Researcher: The target is a thiamine-binding protein domain-containing protein from the TACK group of archaea, possibly just one domain of it. The binder is an antibody Fv.

Target sequence: MVHAEISIYPMGTQSTSASFYIAKSIEAIRGLEGVRHEITPMGTLLEARTLGEIFEAADMMCEAVHNLGVGRVEVVLKVDSRRDKAQSMDDKMGSVKKHLGQDI

Starting design: VH: EVKLLESGGGLVQPGGSLKLSCAASGFDIGRGLLNWVRQAPGKGLEWIGEIRALKSTTNYTPSLKDKFIISRDNAKNTLYLQMIKVRSEDTALYYCVRLSSDYWSLSSWGQGTLVTVSA VL: QAVVTQESALTTSPGETVTLTCRSSTGAVADGYYANWVQEKPDHLFTGLIGGRNYRIPGVPARFSGSLIGDKAALTITGAQTEDEAIYFCALIGPNYIVFGGGTKLTVL

Backbone model:
């Protein structure tokens, strides 16, 4: 699996809270099979089978914000694409905890 | 409730072609991730291929790529499997299967449609 | 391409706990694949049981559970019932493919 964290910052639209535009971006991928998402306080976690699907999901999310009349959008996308070992988001946290437990 | 219903199976001669249908209800097939799977008599399950919601990309088992074409008609909410130049080894029950994004689950199976290839 | 290996057959009794396993030829299942479990009942009726990360698909009885045992995926039936007599397939969800195991025939006597 490929994992990402996306943060979307609509620019020049200070009359509405950012949460409205972020909610619309999430609606663009909700119910779309092939990408899983999880909302966090700092952004949106994404999971897909391939890099291309992560990029397509991000494109759809950004386009949803533009379609609301936003002329400029900043996107921060952090991607973890691992081909030597497949890993879930839960497996990543488990690996870190295991190494920390060895120091105790 | 998600339902999948396959149809279009039957008797076909070797070298012939056949188009199978899978009627979907309870979800939008255009946003779905759908698969074709078959089971030959007395055999296990074999994945044929998939069609993805994201840009309608298709993927196939490599040895089967030139034998099958997966497509869909979103207006009819229907998935298709085109079988090309069938052989006796293509005799099987053919299933459509939904892969849900809820933890990547094979959550919905059709009842299957039987294809018999007979000389 | 990966080969997925399962026990060919297992026998249990009503009320007993039984565990089926699923192994990949290409590495540890838990690290790589969202292993699924699927039940086949007569006549060729297929039902999804367990999705990735041991997710129990809605409507599946609580006696069915997924887990990881070493580098294998496992399906455990806690308190097996006579209606659980079936063939159980493991499926590994890869990037651009799905691979099924050969299936385990479970007999409940």

Where does the Fv sit?

Modeller: On a highly charged surface of helices, strands and loops. Numbering each chain sequentially, the site includes target M1, the stretch from E27 to R36, E47 to T50, E53, E56 and part of the stretch from R83 to D91. All structures here are modelled, so every effect on binding is a prediction rather than a measurement.

Researcher: Should I expect VH L99N/S101D/W104R to boost binding over the starting design?

Modeller: No, expect a decline. In the starting CDR-H3, L99 only grazes the target, S101 hydrogen-bonds to the backbone of target G34, and W104 lies against target M1, G34, V35, E47, A48 and R49, with a hydrogen bond to E47. The variant has no reliable pose. Trading that broad ring for a flexible, charged arginine may be responsible, but the substitutions are not separated.

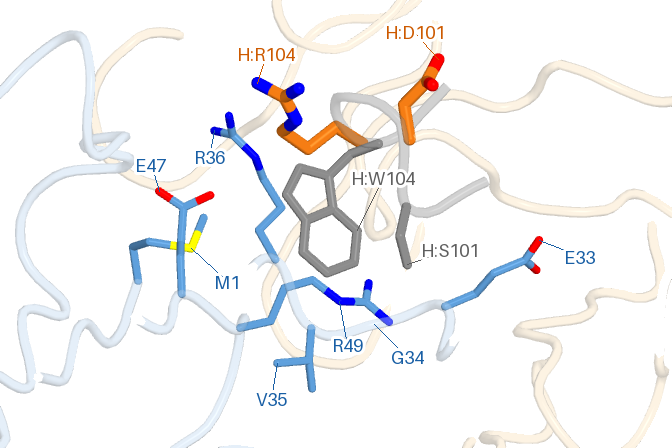
VH W104R and S101D near target M1, E33 to R36, E47 and R49, with old side chains gray, new ones orange and target residues blue. The close-ups each come from a single predicted structure, whose polar contacts are dashed; the text follows the consensus of the predictions, so the two can differ.

Researcher: Can the VL D31G/G32A variant out-bind the starting design?

Modeller: No, it is predicted to tie. In CDR-L1, D31 rests against target K85, whereas glycine only brushes target A86. Alanine at 32 loses glycine's faint contact with A86. These peripheral contacts seem to contribute little.

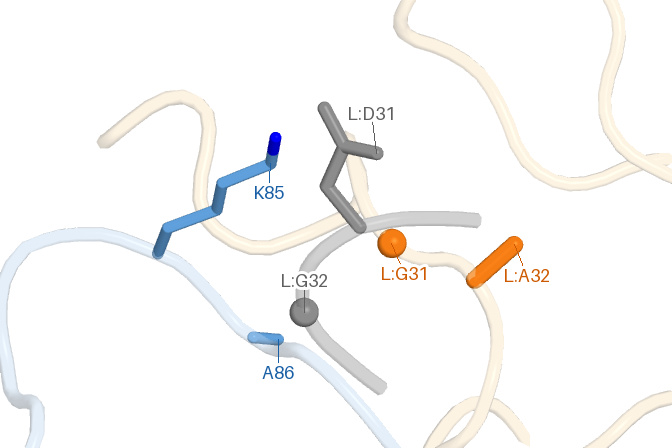
VL D31G and G32A beside target K85 and A86.

Researcher: Describe the change in predicted affinity from VH L33D with VL Y34L.

Modeller: Predicted affinity rises, and this becomes the current lead. In CDR-H1, D33 keeps leucine's packing and backbone hydrogen bond with target E33, though it brings a negative charge near target E53. VL L34 stays on target M1 but loses tyrosine's contact with target S88 and hydrogen bond to target E47. VH L54 gains target G34 and V35, while VH R52 stops packing on E53 and VH S101 loses its bond to G34. The wider packing may help, but these mixed changes do not single out either substitution.

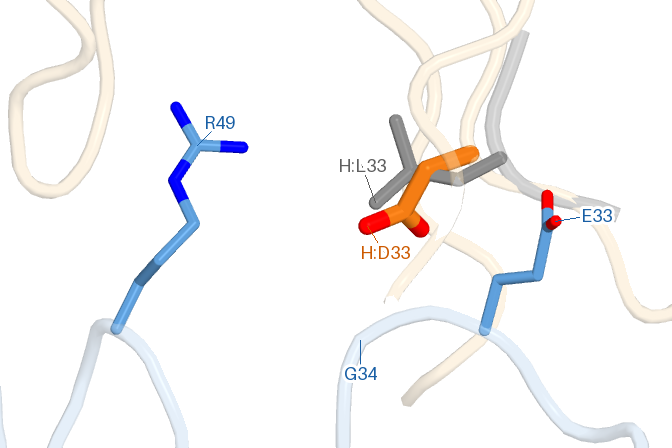
VH L33D with target E33, G34 and R49.

Researcher: Should I expect VL L34D to boost binding?

Modeller: No, expect no real change, so leucine stays. Aspartate also packs against target M1. Contacts shuffle elsewhere: VH Y103 gains a hydrogen bond to target R36, for example, while VH D33 loses its backbone bond to target E33. VL position 34 apparently need not be hydrophobic.

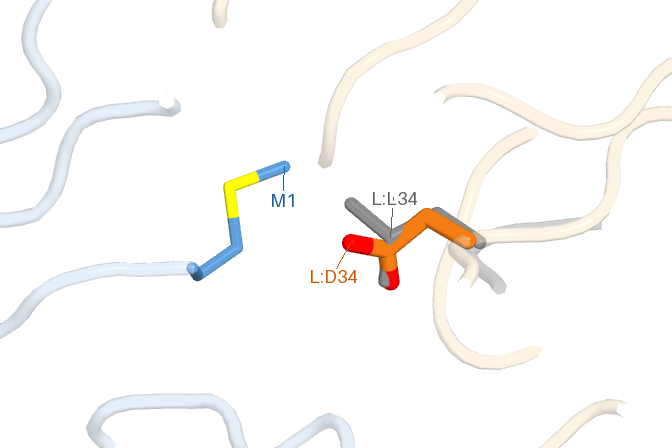
VL L34D beside target M1.

Researcher: Can VH D33L/K55R/S100T out-bind the current lead?

Modeller: No, it falls short in the prediction. Leucine at 33 still touches target E33, but the backbone hydrogen bond goes. In CDR-H2, position 55 swaps packing on target E56 for a salt bridge to target D59, and position 100 remains marginal. VH L54 also loses target G34. The result fits a preference for aspartate at 33 without isolating it, and the new salt bridge does not rescue the combination.

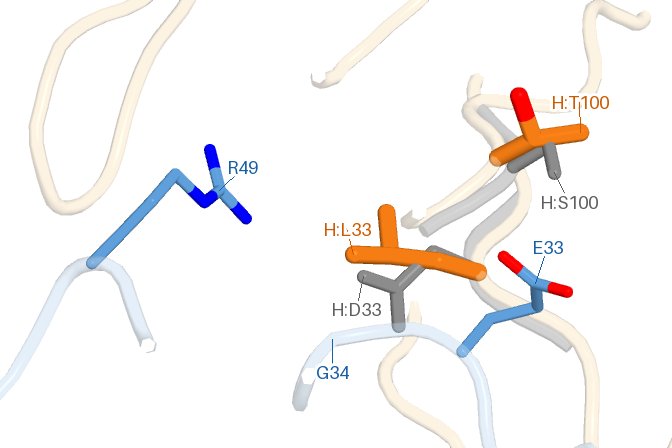
VH D33L and S100T near target E33, G34 and R49.

Researcher: What happens to predicted affinity with VH L54K and VL Y33K/L34M?

Modeller: It falls. VH L54, in CDR-H2, nestles against target L32, G34, V35, E53 and E56. Lysine reaches only E56 and M60, leaving the nonpolar patch. VL K33 loses tyrosine's light touch on target A86, and VL M34 adds target R49 to its M1 contact. VH W104 also loses target G34 and its bond to target E47. Lost packing at 54 is a plausible cause, though not the only one.

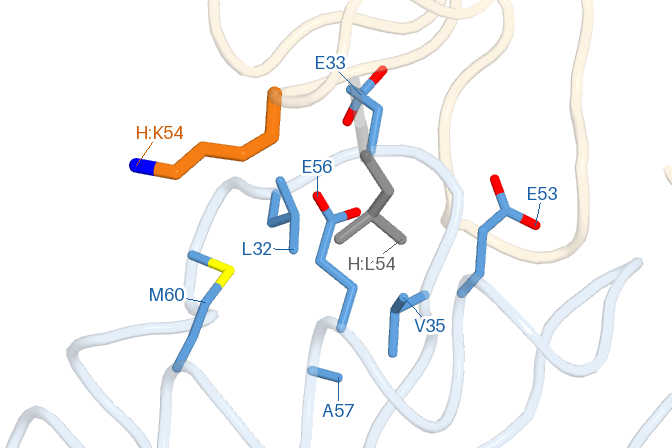
VH L54K among target L32, E33, V35, E53, E56, A57 and M60.

Researcher: Should I expect a boost from VH W104F?

Modeller: No, a decline is likely. Phenylalanine still meets target M1, G34, E47 and R49, but loses A48 and has no ring NH to donate to E47. As the only substitution, it suggests that being aromatic is not enough: tryptophan's size, its donor or both matter.

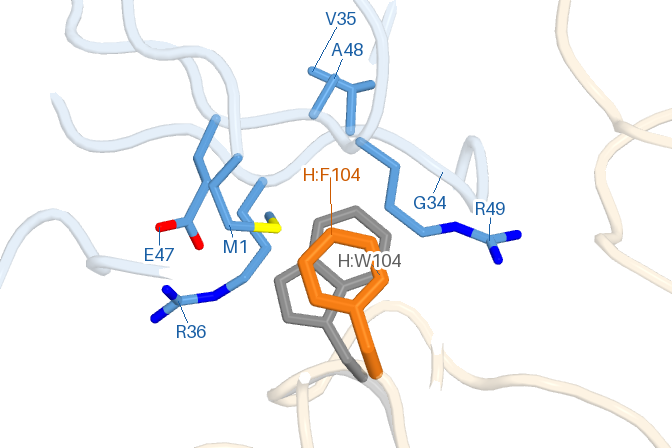
VH W104F with target M1, G34 to R36 and E47 to R49.

Researcher: Can VH W104N out-bind the current lead?

Modeller: No, it is predicted to bind more weakly. Asparagine can donate hydrogen bonds, but it makes none to target E47 and only skims target M1 and R49. It seems too small to span the surface that tryptophan covers.

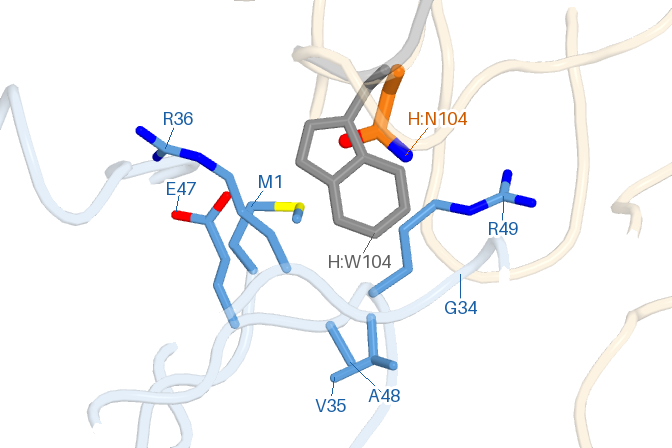
VH W104N with target M1, G34 to R36 and E47 to R49.

Researcher: Describe the effect of VH E50K/L54N with VL A30V.

Modeller: Predicted affinity falls sharply, and no dependable pose emerges. In the current lead, VH E50 forms a salt bridge with target R49, VH L54 covers the patch around target L32, and VL A30 just reaches target A86. Reversing a paired charge and making a packing residue polar could each be costly; this trial cannot tell them apart.

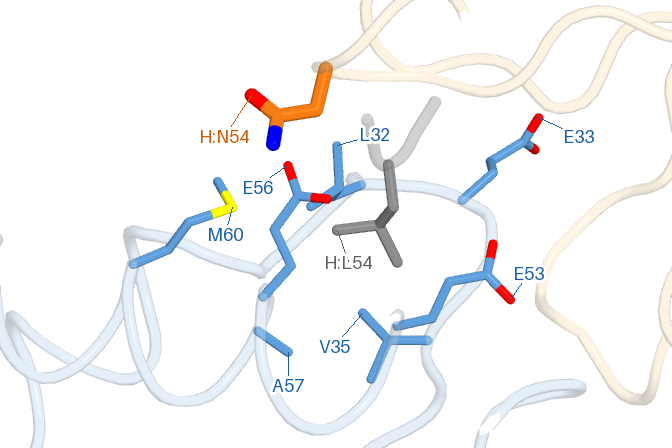
VH L54N, laid onto the earlier design's pose, near target L32, V35, E53, E56 and M60.

Researcher: Should I expect VH D33H with VL L34W/I93D to boost binding?

Modeller: No, expect a steep decline, with no trustworthy pose. The replaced residues sit against target E33, M1 and R49, respectively. The larger rings might crowd the interface, and aspartate in CDR-L3 gives up isoleucine's nonpolar surface, even though its charge complements R49. Without a pose, these remain guesses.

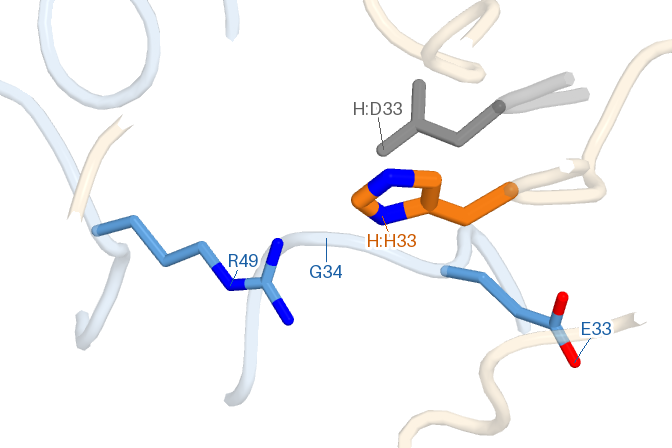
VH D33H near target E33, G34 and R49.

Researcher: Can VH R52G out-bind the current lead?

Modeller: No, its modelled binding is weaker. This CDR-H2 arginine forms a salt bridge with target E53 and packs on target R49, despite their like charges. Glycine makes no lasting contact, and VH L54 loses target V35. Arginine's bridge and packing apparently outweigh the repulsion, though glycine may also loosen the loop.

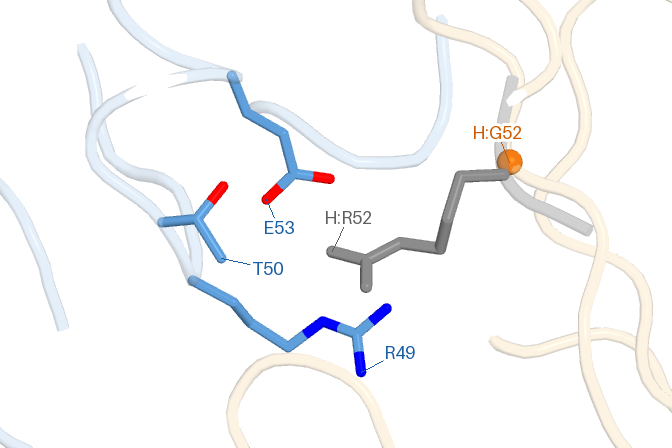
VH R52G beside target R49, T50 and E53.

Researcher: How does predicted affinity change with VH E50K alone?

Modeller: It drops steeply, and the pose becomes uncertain. Lysine puts a positive charge where CDR-H2's glutamate pairs with target R49, probably turning attraction into repulsion. This substitution could by itself account for the large loss when it accompanies VH L54N and VL A30V.

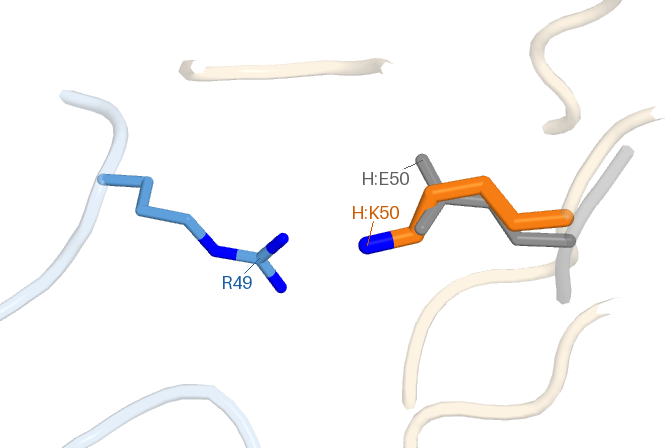
VH E50K beside target R49.

Researcher: Should I expect VL P95R to boost binding?

Modeller: Yes, a boost is likely, and it joins the current lead. In CDR-L3, proline makes a backbone hydrogen bond to target R49, whereas arginine packs against target T50. The longer side chain or a freer backbone may help. Yet it approaches the like charge of target R83, and VH W104 loses its bond to target E47, so the contacts do not fully explain the gain.

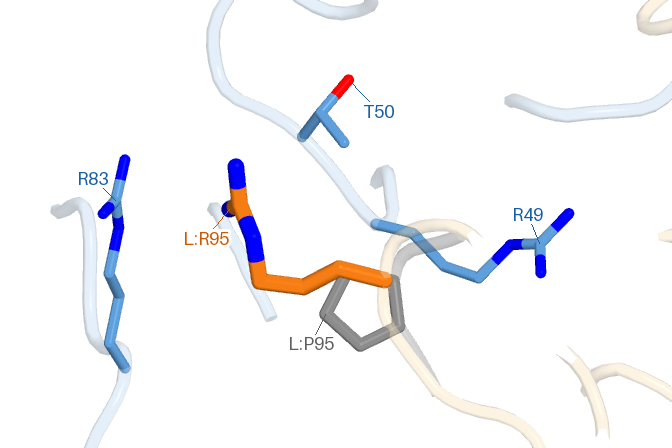
VL P95R with target R49, T50 and R83.

Researcher: Can VH G32A/L54I with VL N54L out-bind the current lead?

Modeller: Yes, it is predicted to, and all three are carried forward. VH I54 covers the same target residues as leucine, VH A32 only grazes target E33 as glycine does, and VL 54 stays off the target. Around them, VH D33 gains a hydrogen bond to the backbone of target G34, and VH W104 recovers its bond to target E47 while leaving target R49. Subtly better seating of the loops may explain it, but no single substitution can take the credit.

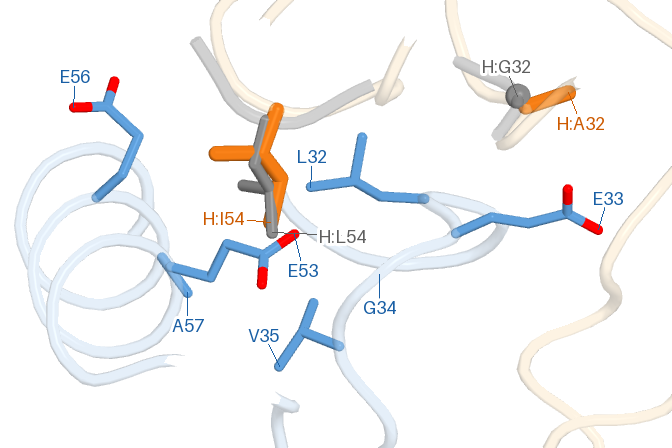
VH L54I and G32A near target L32 to V35, E53, E56 and A57.

Researcher: Describe the change from VH A32W/I54R with VL L34I.

Modeller: Predicted affinity falls a long way, with no reliable placement on the target. Tryptophan may be too bulky beside target E33, and arginine puts a charge where isoleucine meets target L32 and V35. VL 34, which touches target M1 and A86, changes more conservatively. The cause is not isolated, but every variant with a polar or charged VH 54 fares worse.

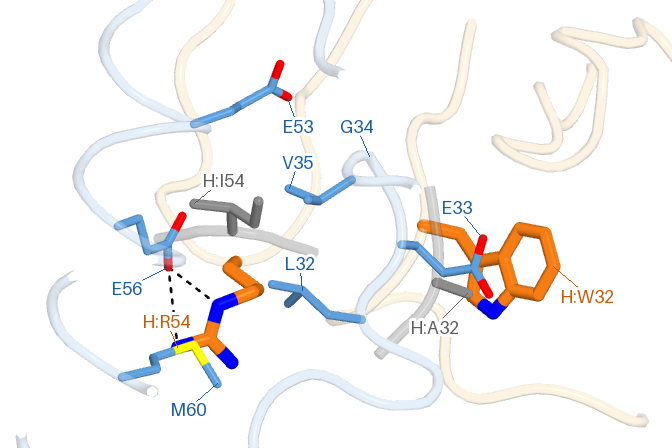
VH I54R and A32W near target L32 to V35, E53, E56 and M60.

Researcher: Should I expect VH D102S with VL I57V to boost binding?

Modeller: No, expect about the same, so neither is kept. Neither original residue holds a steady target contact; serine only brushes target R36, and valine stays clear. New hydrogen bonds link VH S101 to the backbone of target V35 and VL Y55 to target D90, and VH W104 regains target R49, but VH Y103 stops packing on R36. Extra contacts need not mean higher predicted affinity.

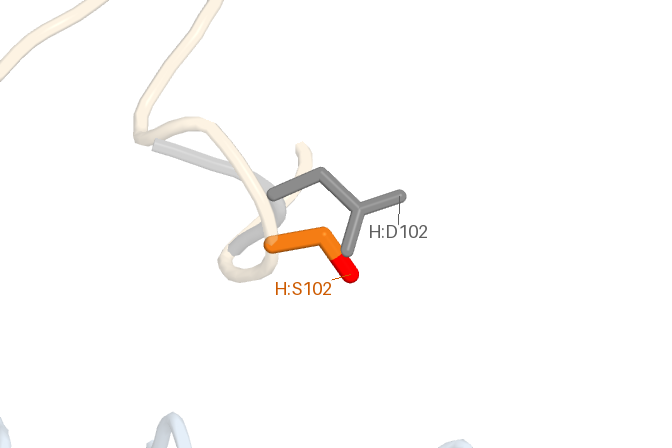
VH D102S, with no target residue close enough to be drawn.

Researcher: Which design is best overall?

Modeller: The one carrying VH G32A/L33D/L54I and VL Y34L/N54L/P95R. It is predicted to bind far better than the start, with moderate confidence in its interface.

Final design: VH: EVKLLESGGGLVQPGGSLKLSCAASGFDIGRADLNWVRQAPGKGLEWIGEIRAIKSTTNYTPSLKDKFIISRDNAKNTLYLQMIKVRSEDTALYYCVRLSSDYWSLSSWGQGTLVTVSA VL: QAVVTQESALTTSPGETVTLTCRSSTGAVADGYLANWVQEKPDHLFTGLIGGRLYRIPGVPARFSGSLIGDKAALTITGAQTEDEAIYFCALIGRNYIVFGGGTKLTVL

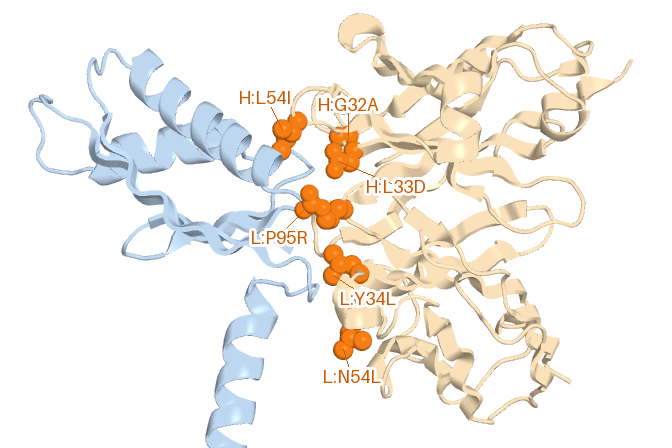
The whole final complex, with the target pale blue, the binder pale orange and side chains that differ from the start as orange spheres.

Researcher: What does this target want from a binder?

Modeller: The predictions most clearly favor an acid at VH 50 facing target R49, arginine at VH 52 pairing with target E53, and tryptophan at VH 104 spanning target M1, G34, E47 and A48. They also favor arginine over proline at VL 95.

From combined substitutions, they lean toward a branched hydrophobic residue at VH 54 against target L32 and V35, a small one at VH 32, and aspartate at VH 33, which in the final model bonds to the backbone of target G34 and bridges to R49. VH R31 and R98 also engage target E33, but their contribution is untested. VL 31, 32 and 34 and VH 102 tolerate some change.

The predictions argue against a positive charge at VH 50, shrinking VH 104 or removing the VH 52 side chain and, less certainly, against polar or charged residues at VH 54 and bulky rings at VH 32 or 33.